Target: DUF695 domain-containing protein from Cerasicoccus.

Target sequence: MSRPSPTKRTARFPEPVPARREGEMDGLPTVMIVNTALKGYAEADEFPYHVRIAVGYQSNDALLGLPTPKEIRTLESLEDSVLAAVRKAGTGHYIGNTSWNGVREYNFYVDEPEAVDARLEKLAEQQHRPIQYEIQEDPDWERVTFFFDYDQ

Starting minibinder: MTIRVRIKKDKRGLYTVPILIEDNEEAFQELLARLKRLRVKYQTVREEEDGVVRYVAVFATYDEEAVDQILRIIRRFARERGFELEI

All structures here are computed, and whether a swap helps, harms or preserves binding is likewise predicted rather than measured.

## Design 1

Problem: What does the binder swap R12E do to the starting design?

Solution: The calculation is indifferent, and the start remains the running best. Neither arginine nor glutamate holds a steady target contact from this loop, which may be why reversing the charge matters so little.

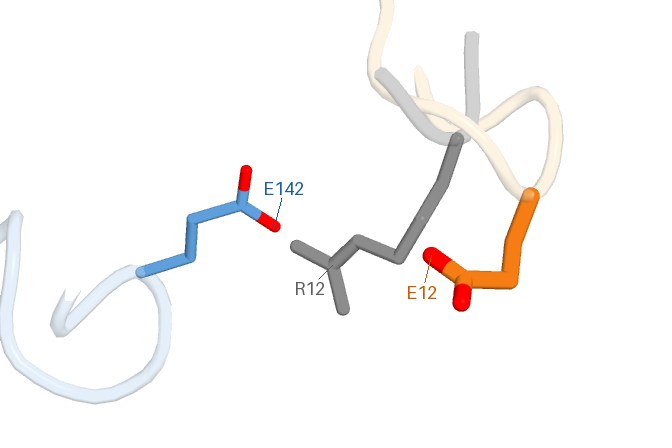
R12E near target E142, with the old side chain gray, the new one orange and the target blue. In every panel, a dashed line is a polar contact in that particular model; the description keeps to bonds found in a majority of the models.

## Design 2

Problem: How does T44A, in strand 3, fare?

Solution: It is favored by the calculation and becomes the running best. Alanine keeps the backbone pairing with target E24 but gives up threonine's packing and extra hydrogen bond there. Binder K8 gains a salt bridge to target D149, and packing on target Y150 passes from binder V45 and E47 to R4 and R6. The smaller side chain may let the interface resettle.

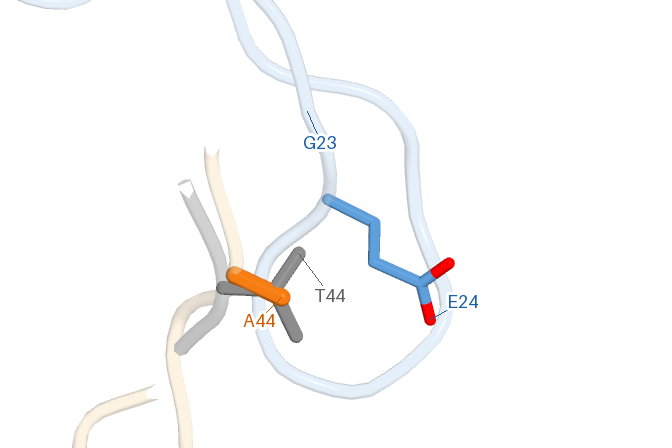
T44A beside target G23 and E24.

## Design 3

Problem: What follows from combining R6Q in strand 1 with R46E in strand 3?

Solution: The calculation strongly disfavors the pair, so it is dropped. Binder R6 packs against target Y150 and hydrogen-bonds to its backbone, while R46 pairs backbones with target E22. After the swaps, the binder cannot be placed reliably. Losing two positive charges and adding a negative one plausibly suits this acidic surface poorly, but neither swap can be singled out.

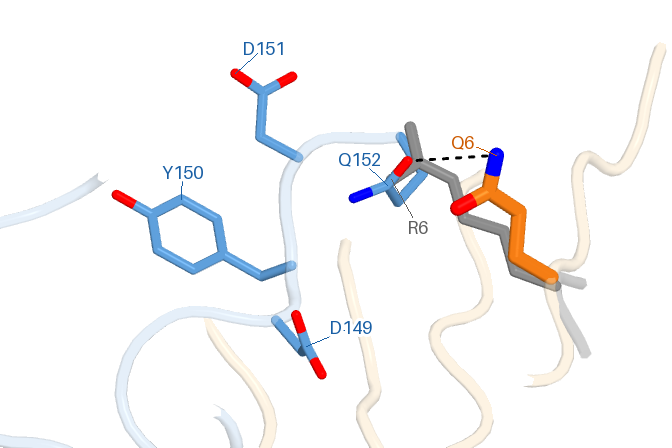
R6Q with target D149, Y150, D151 and Q152.

## Design 4

Problem: What is the effect of K41Q, Y42F and Q43N, where a loop enters strand 3?

Solution: Together they are strongly disfavored, and none is kept. In the running best, K41 rests on target D26, Y42 hydrogen-bonds to target E24, D26 and G27, and Q43 lies against target M25 and F146. The new complex is too uncertain to show contacts. Removing the tyrosine hydroxyl could cost hydrogen bonds, though the other swaps may also contribute.

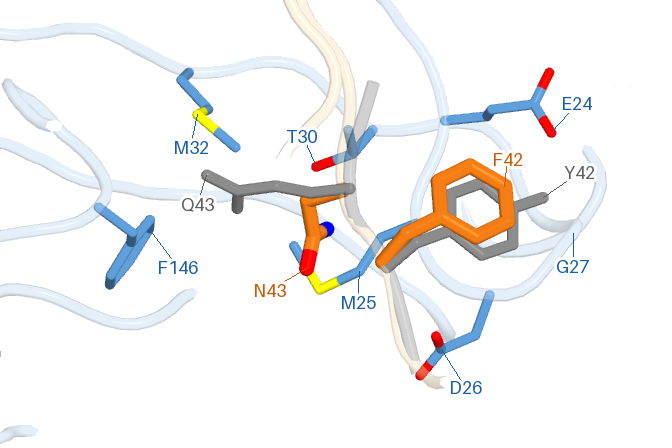
Q43N and Y42F laid onto the earlier design's pose, near target E24, M25, D26, G27 and F146.

## Design 5

Problem: What happens with Q43A alone?

Solution: The calculation favors it, and it carries forward. Alanine still packs against target M25 and F146, while binder V56 takes over from R4, R6 and L20 on target Y150. A small nonpolar group probably suits methionine and phenylalanine neighbors better than a polar amide does.

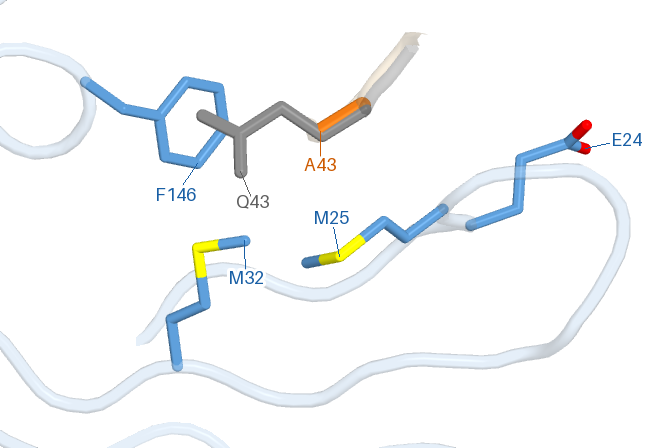
Q43A among target E24, M25, M32 and F146.

## Design 6

Problem: How does D10L, in strand 1, compare with the running best?

Solution: Leucine is favored and joins the running best. Aspartate sits close to the similarly charged target E142, whereas leucine packs against it. Binder K11 also gains packing on target D140. The likely benefit is an exchange of repulsion for close contact.

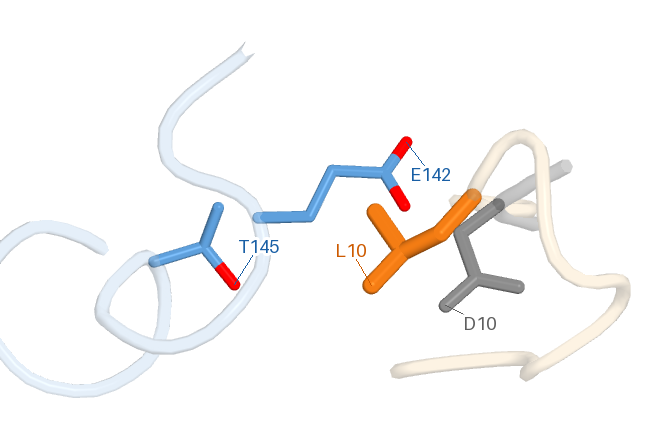
D10L beside target E142 and T145.

## Design 7

Problem: What does P18Y do in strand 2?

Solution: The calculation rates it about the same, so proline stays. Proline touches target D149, while tyrosine also reaches target F146 and Y150 and hydrogen-bonds to T145. Binder R54 trades its hydrogen bond to target Y150 for a salt bridge to D151. The contacts do not explain why this wider reach brings no gain.

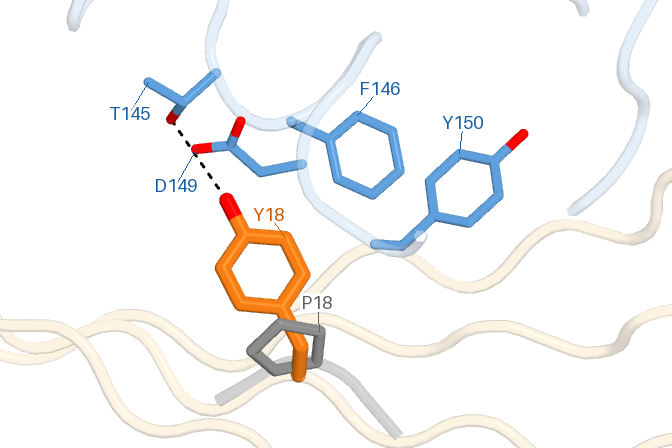
P18Y with target T145, F146, D149 and Y150.

## Design 8

Problem: What comes of L32H in helix 1 together with V45H in strand 3?

Solution: This design is strongly disfavored and set aside. Binder V45 nestles among target R21, E22, M32 and Y150, but H45 retains only R21. Binder R46 loses its backbone bond to target E22, and A43 leaves target M25, although H32 meets target E24 more fully than leucine does. A bulkier, polar ring at 45 may disturb the strand pairing, but its effect is not isolated.

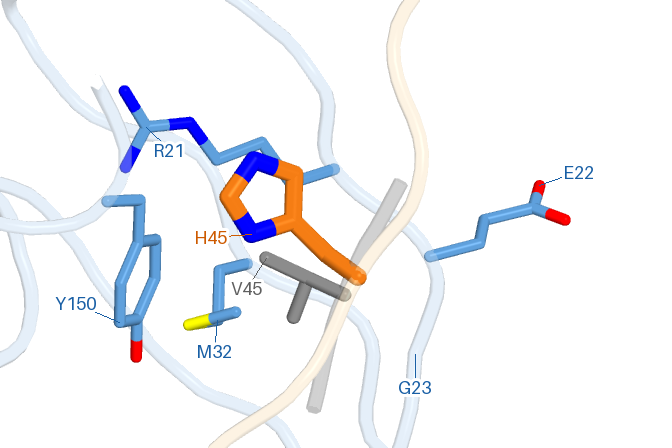
V45H among target R21, E22, G23, M32 and Y150.

## Design 9

Problem: How do the loop swap R12S and the strand 2 swap T16H fare together?

Solution: The pair is favored by the calculation, and both are kept. Binder R12 lies near the positive target R143, whereas serine removes that charge and hydrogen-bonds to target E142 through both backbone and side chain. T16 only grazes target D149, but histidine hydrogen-bonds to it and packs against target T145 and F146. Either swap, or both, could supply the gain.

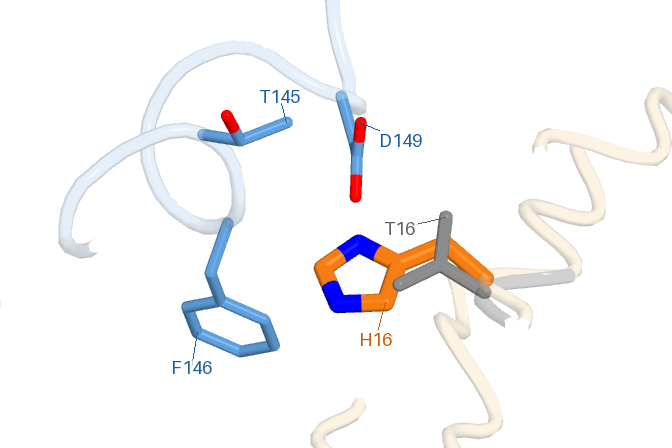
T16H with target T145, F146 and D149.

## Design 10

Problem: What is the result of R54G, in strand 4?

Solution: It is neither favored nor disfavored, and arginine stays. Glycine forfeits the hydrogen bond to the backbone of target Y150, while binder L10 picks up packing on target T145. That bond appears dispensable here.

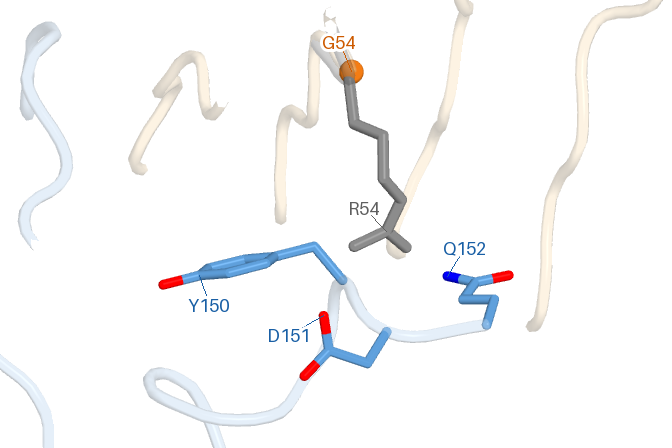
R54G near target Y150, D151 and Q152.

## Design 11

Problem: What about V52I in strand 4 with R72S in helix 2?

Solution: The calculation has no clear preference, so the running best stands. Neither position engages the target steadily before or after, which fits the unchanged outcome.

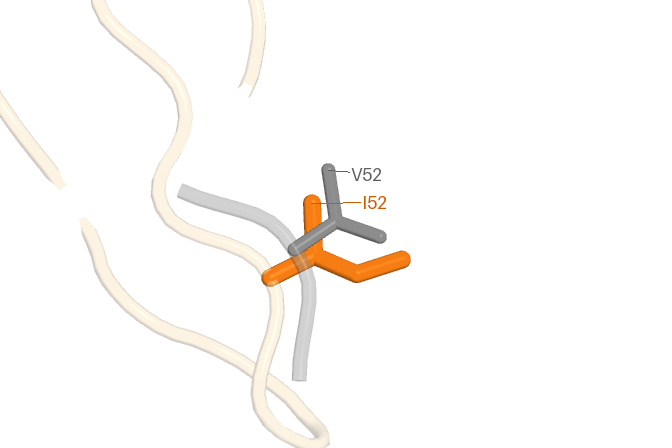
V52I, with no target residue close enough to draw.

## Design 12

Problem: How does the design respond to P18L and R54I?

Solution: The calculation disfavors this combination, and it is discarded. Leucine packs against target D149 as proline does. Isoleucine loses arginine's hydrogen bond to target Y150, and binder K41 loses its salt bridge to target D26. Since R54G sheds the same hydrogen bond harmlessly, that loss alone is an unlikely explanation, and the cause remains unclear.

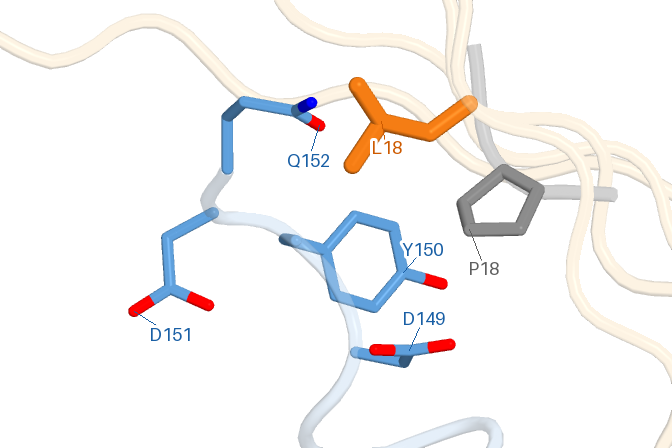
P18L with target D149, Y150, D151 and Q152.

## Design 13

Problem: What happens when A43V in strand 3 accompanies V56L and V58K in strand 4?

Solution: The trio comes out level with the running best and is not kept. Position 43 still meets target M25 and F146. Position 56 moves from target Y150 to R21, and 58 retains target F146 but loses D149 and Y150. Binder P18 gains target Y150, while S12 loses its bonds to target E142. The effects may offset one another, though the contacts do not show how.

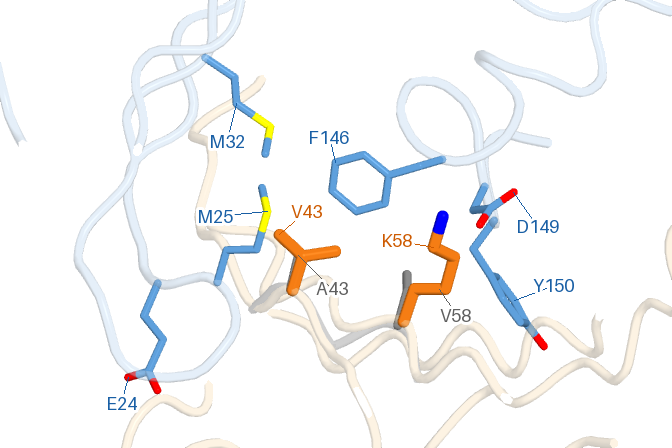
A43V and V58K with target M25, F146, D149, Y150 and their neighbors.

## Design 14

Problem: What does R6K do in strand 1?

Solution: The swap is neutral in the calculation, so R6 remains. Both side chains are positive and only brush target Q152, so little changes at the interface.

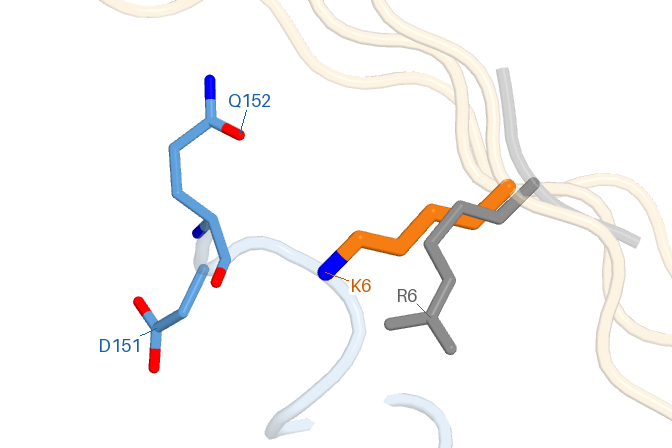
R6K near target D151 and Q152.

## Design 15

Problem: How does the loop swap K41R fare?

Solution: Neither residue is favored over the other, and lysine stays. Arginine reproduces both the packing and the salt bridge with target D26, suggesting that either long, positive side chain serves.

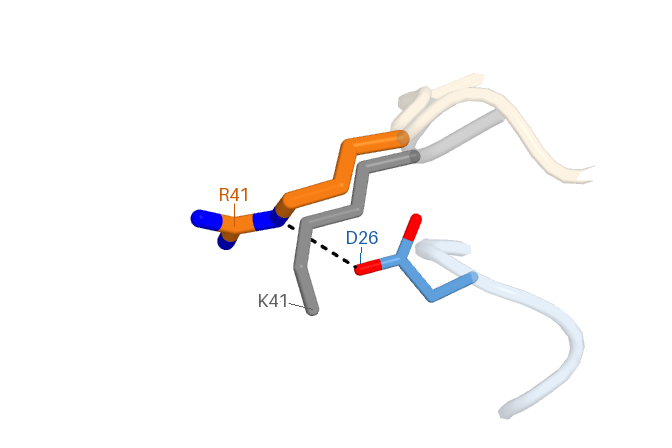
K41R beside target D26.

## Design 16

Problem: What results from P18I in strand 2, A60R in strand 4 and D68E in helix 2?

Solution: The calculation favors the set, making it the running best. Isoleucine preserves the packing on target D149, and position 68 has no steady contact either way. R60 reaches target F146, which alanine does not. Binder L10 gains target T145, while K41 loses its salt bridge to target D26. Arginine lying against the aromatic ring is a plausible contributor, but it is not tested alone.

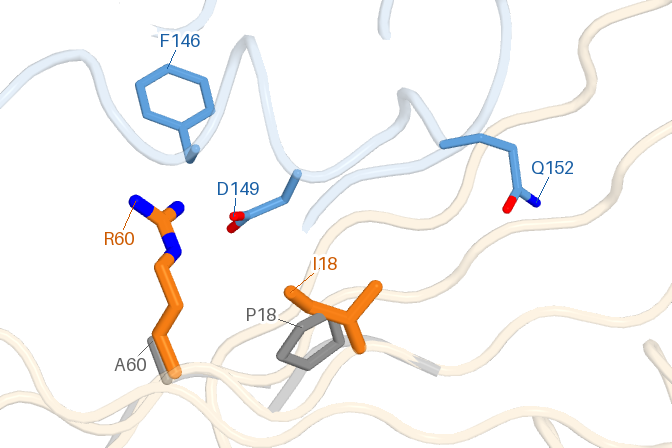
P18I and A60R with target F146, D149 and Q152.

## Design 17

Problem: What do R6H and K8Y in strand 1 do alongside I18L in strand 2?

Solution: The calculation sees little difference, and none carries forward. Y8 replaces lysine's salt bridge to target D149 with a hydrogen bond, and packs against target T145 and D149. H6 loses only marginal contacts, and L18 keeps target D149 while adding Q152. The new contacts may roughly repay the lost charge pair.

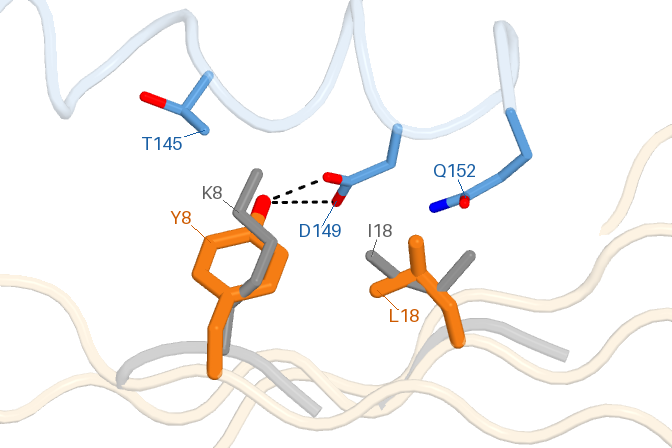
K8Y and I18L with target T145, D149 and Q152.

## Design 18

Problem: What is the effect of the adjacent loop swaps K11Y and S12Y?

Solution: They are disfavored by the calculation, and the running best holds. Y11 hydrogen-bonds to target D140 and packs against D140 and E142, but lacks lysine's salt bridge to D140 and backbone bond to E142. Y12 loses both of serine's bonds to target E142. Two bulky rings probably fit this acidic loop less well, though their separate effects are unknown.

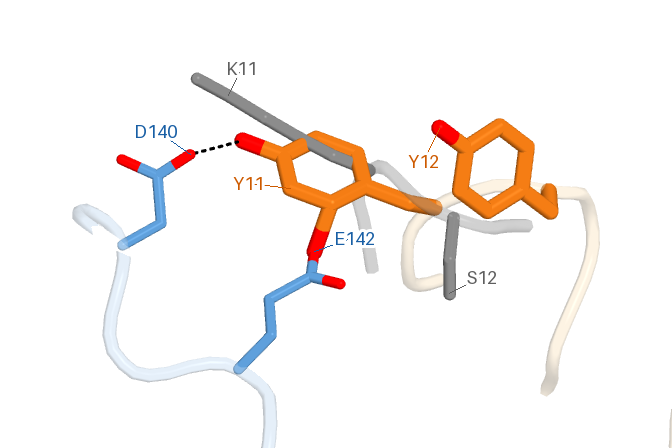
K11Y and S12Y beside target D140 and E142.

## What the target wants

The overall best is design 16, which the calculation strongly favors over the start and models with a confident interface. It carries D10L, R12S, T16H, P18I, Q43A, T44A, A60R and D68E.

Final sequence: MTIRVRIKKLKSGLYHVIILIEDNEEAFQELLARLKRLRVKYAAVREEEDGVVRYVAVFRTYDEEAVEQILRIIRRFARERGFELEI

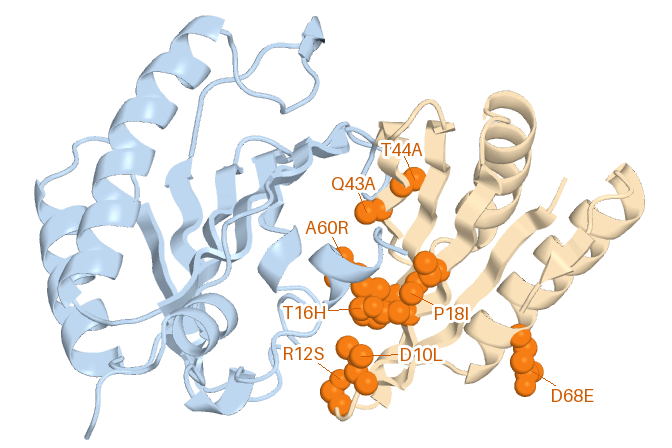
The final complex, with the target pale blue, the binder pale orange and side chains that differ from the start as orange spheres.

The predictions favor a binder whose strand 3 pairs backbones with the target, joining binder positions 42, 44 and 46 to target D26, E24 and E22. Alanine is favored over the starting residue at both 43 and 44. Beside them, binder Y42 supplies hydrogen bonds and V45 offers compact, nonpolar packing. Binder V56 and V58 cover target Y150, while H16 and R60 meet target F146.

Along the target's acidic stretch from D140 to D149, the predictions favor leucine over aspartate at binder position 10. The best design also places lysines at 8 and 11 for salt bridges, and serine at 12 and histidine at 16 for hydrogen bonds.

The combinations to avoid, by these predictions, bring histidines to binder positions 32 and 45, alter 41 through 43 to glutamine, phenylalanine and asparagine, strip positive charge from both 6 and 46, put tyrosines at 11 and 12, or couple P18L with R54I. Each warning applies to the group of swaps, since none of those swaps is tested alone.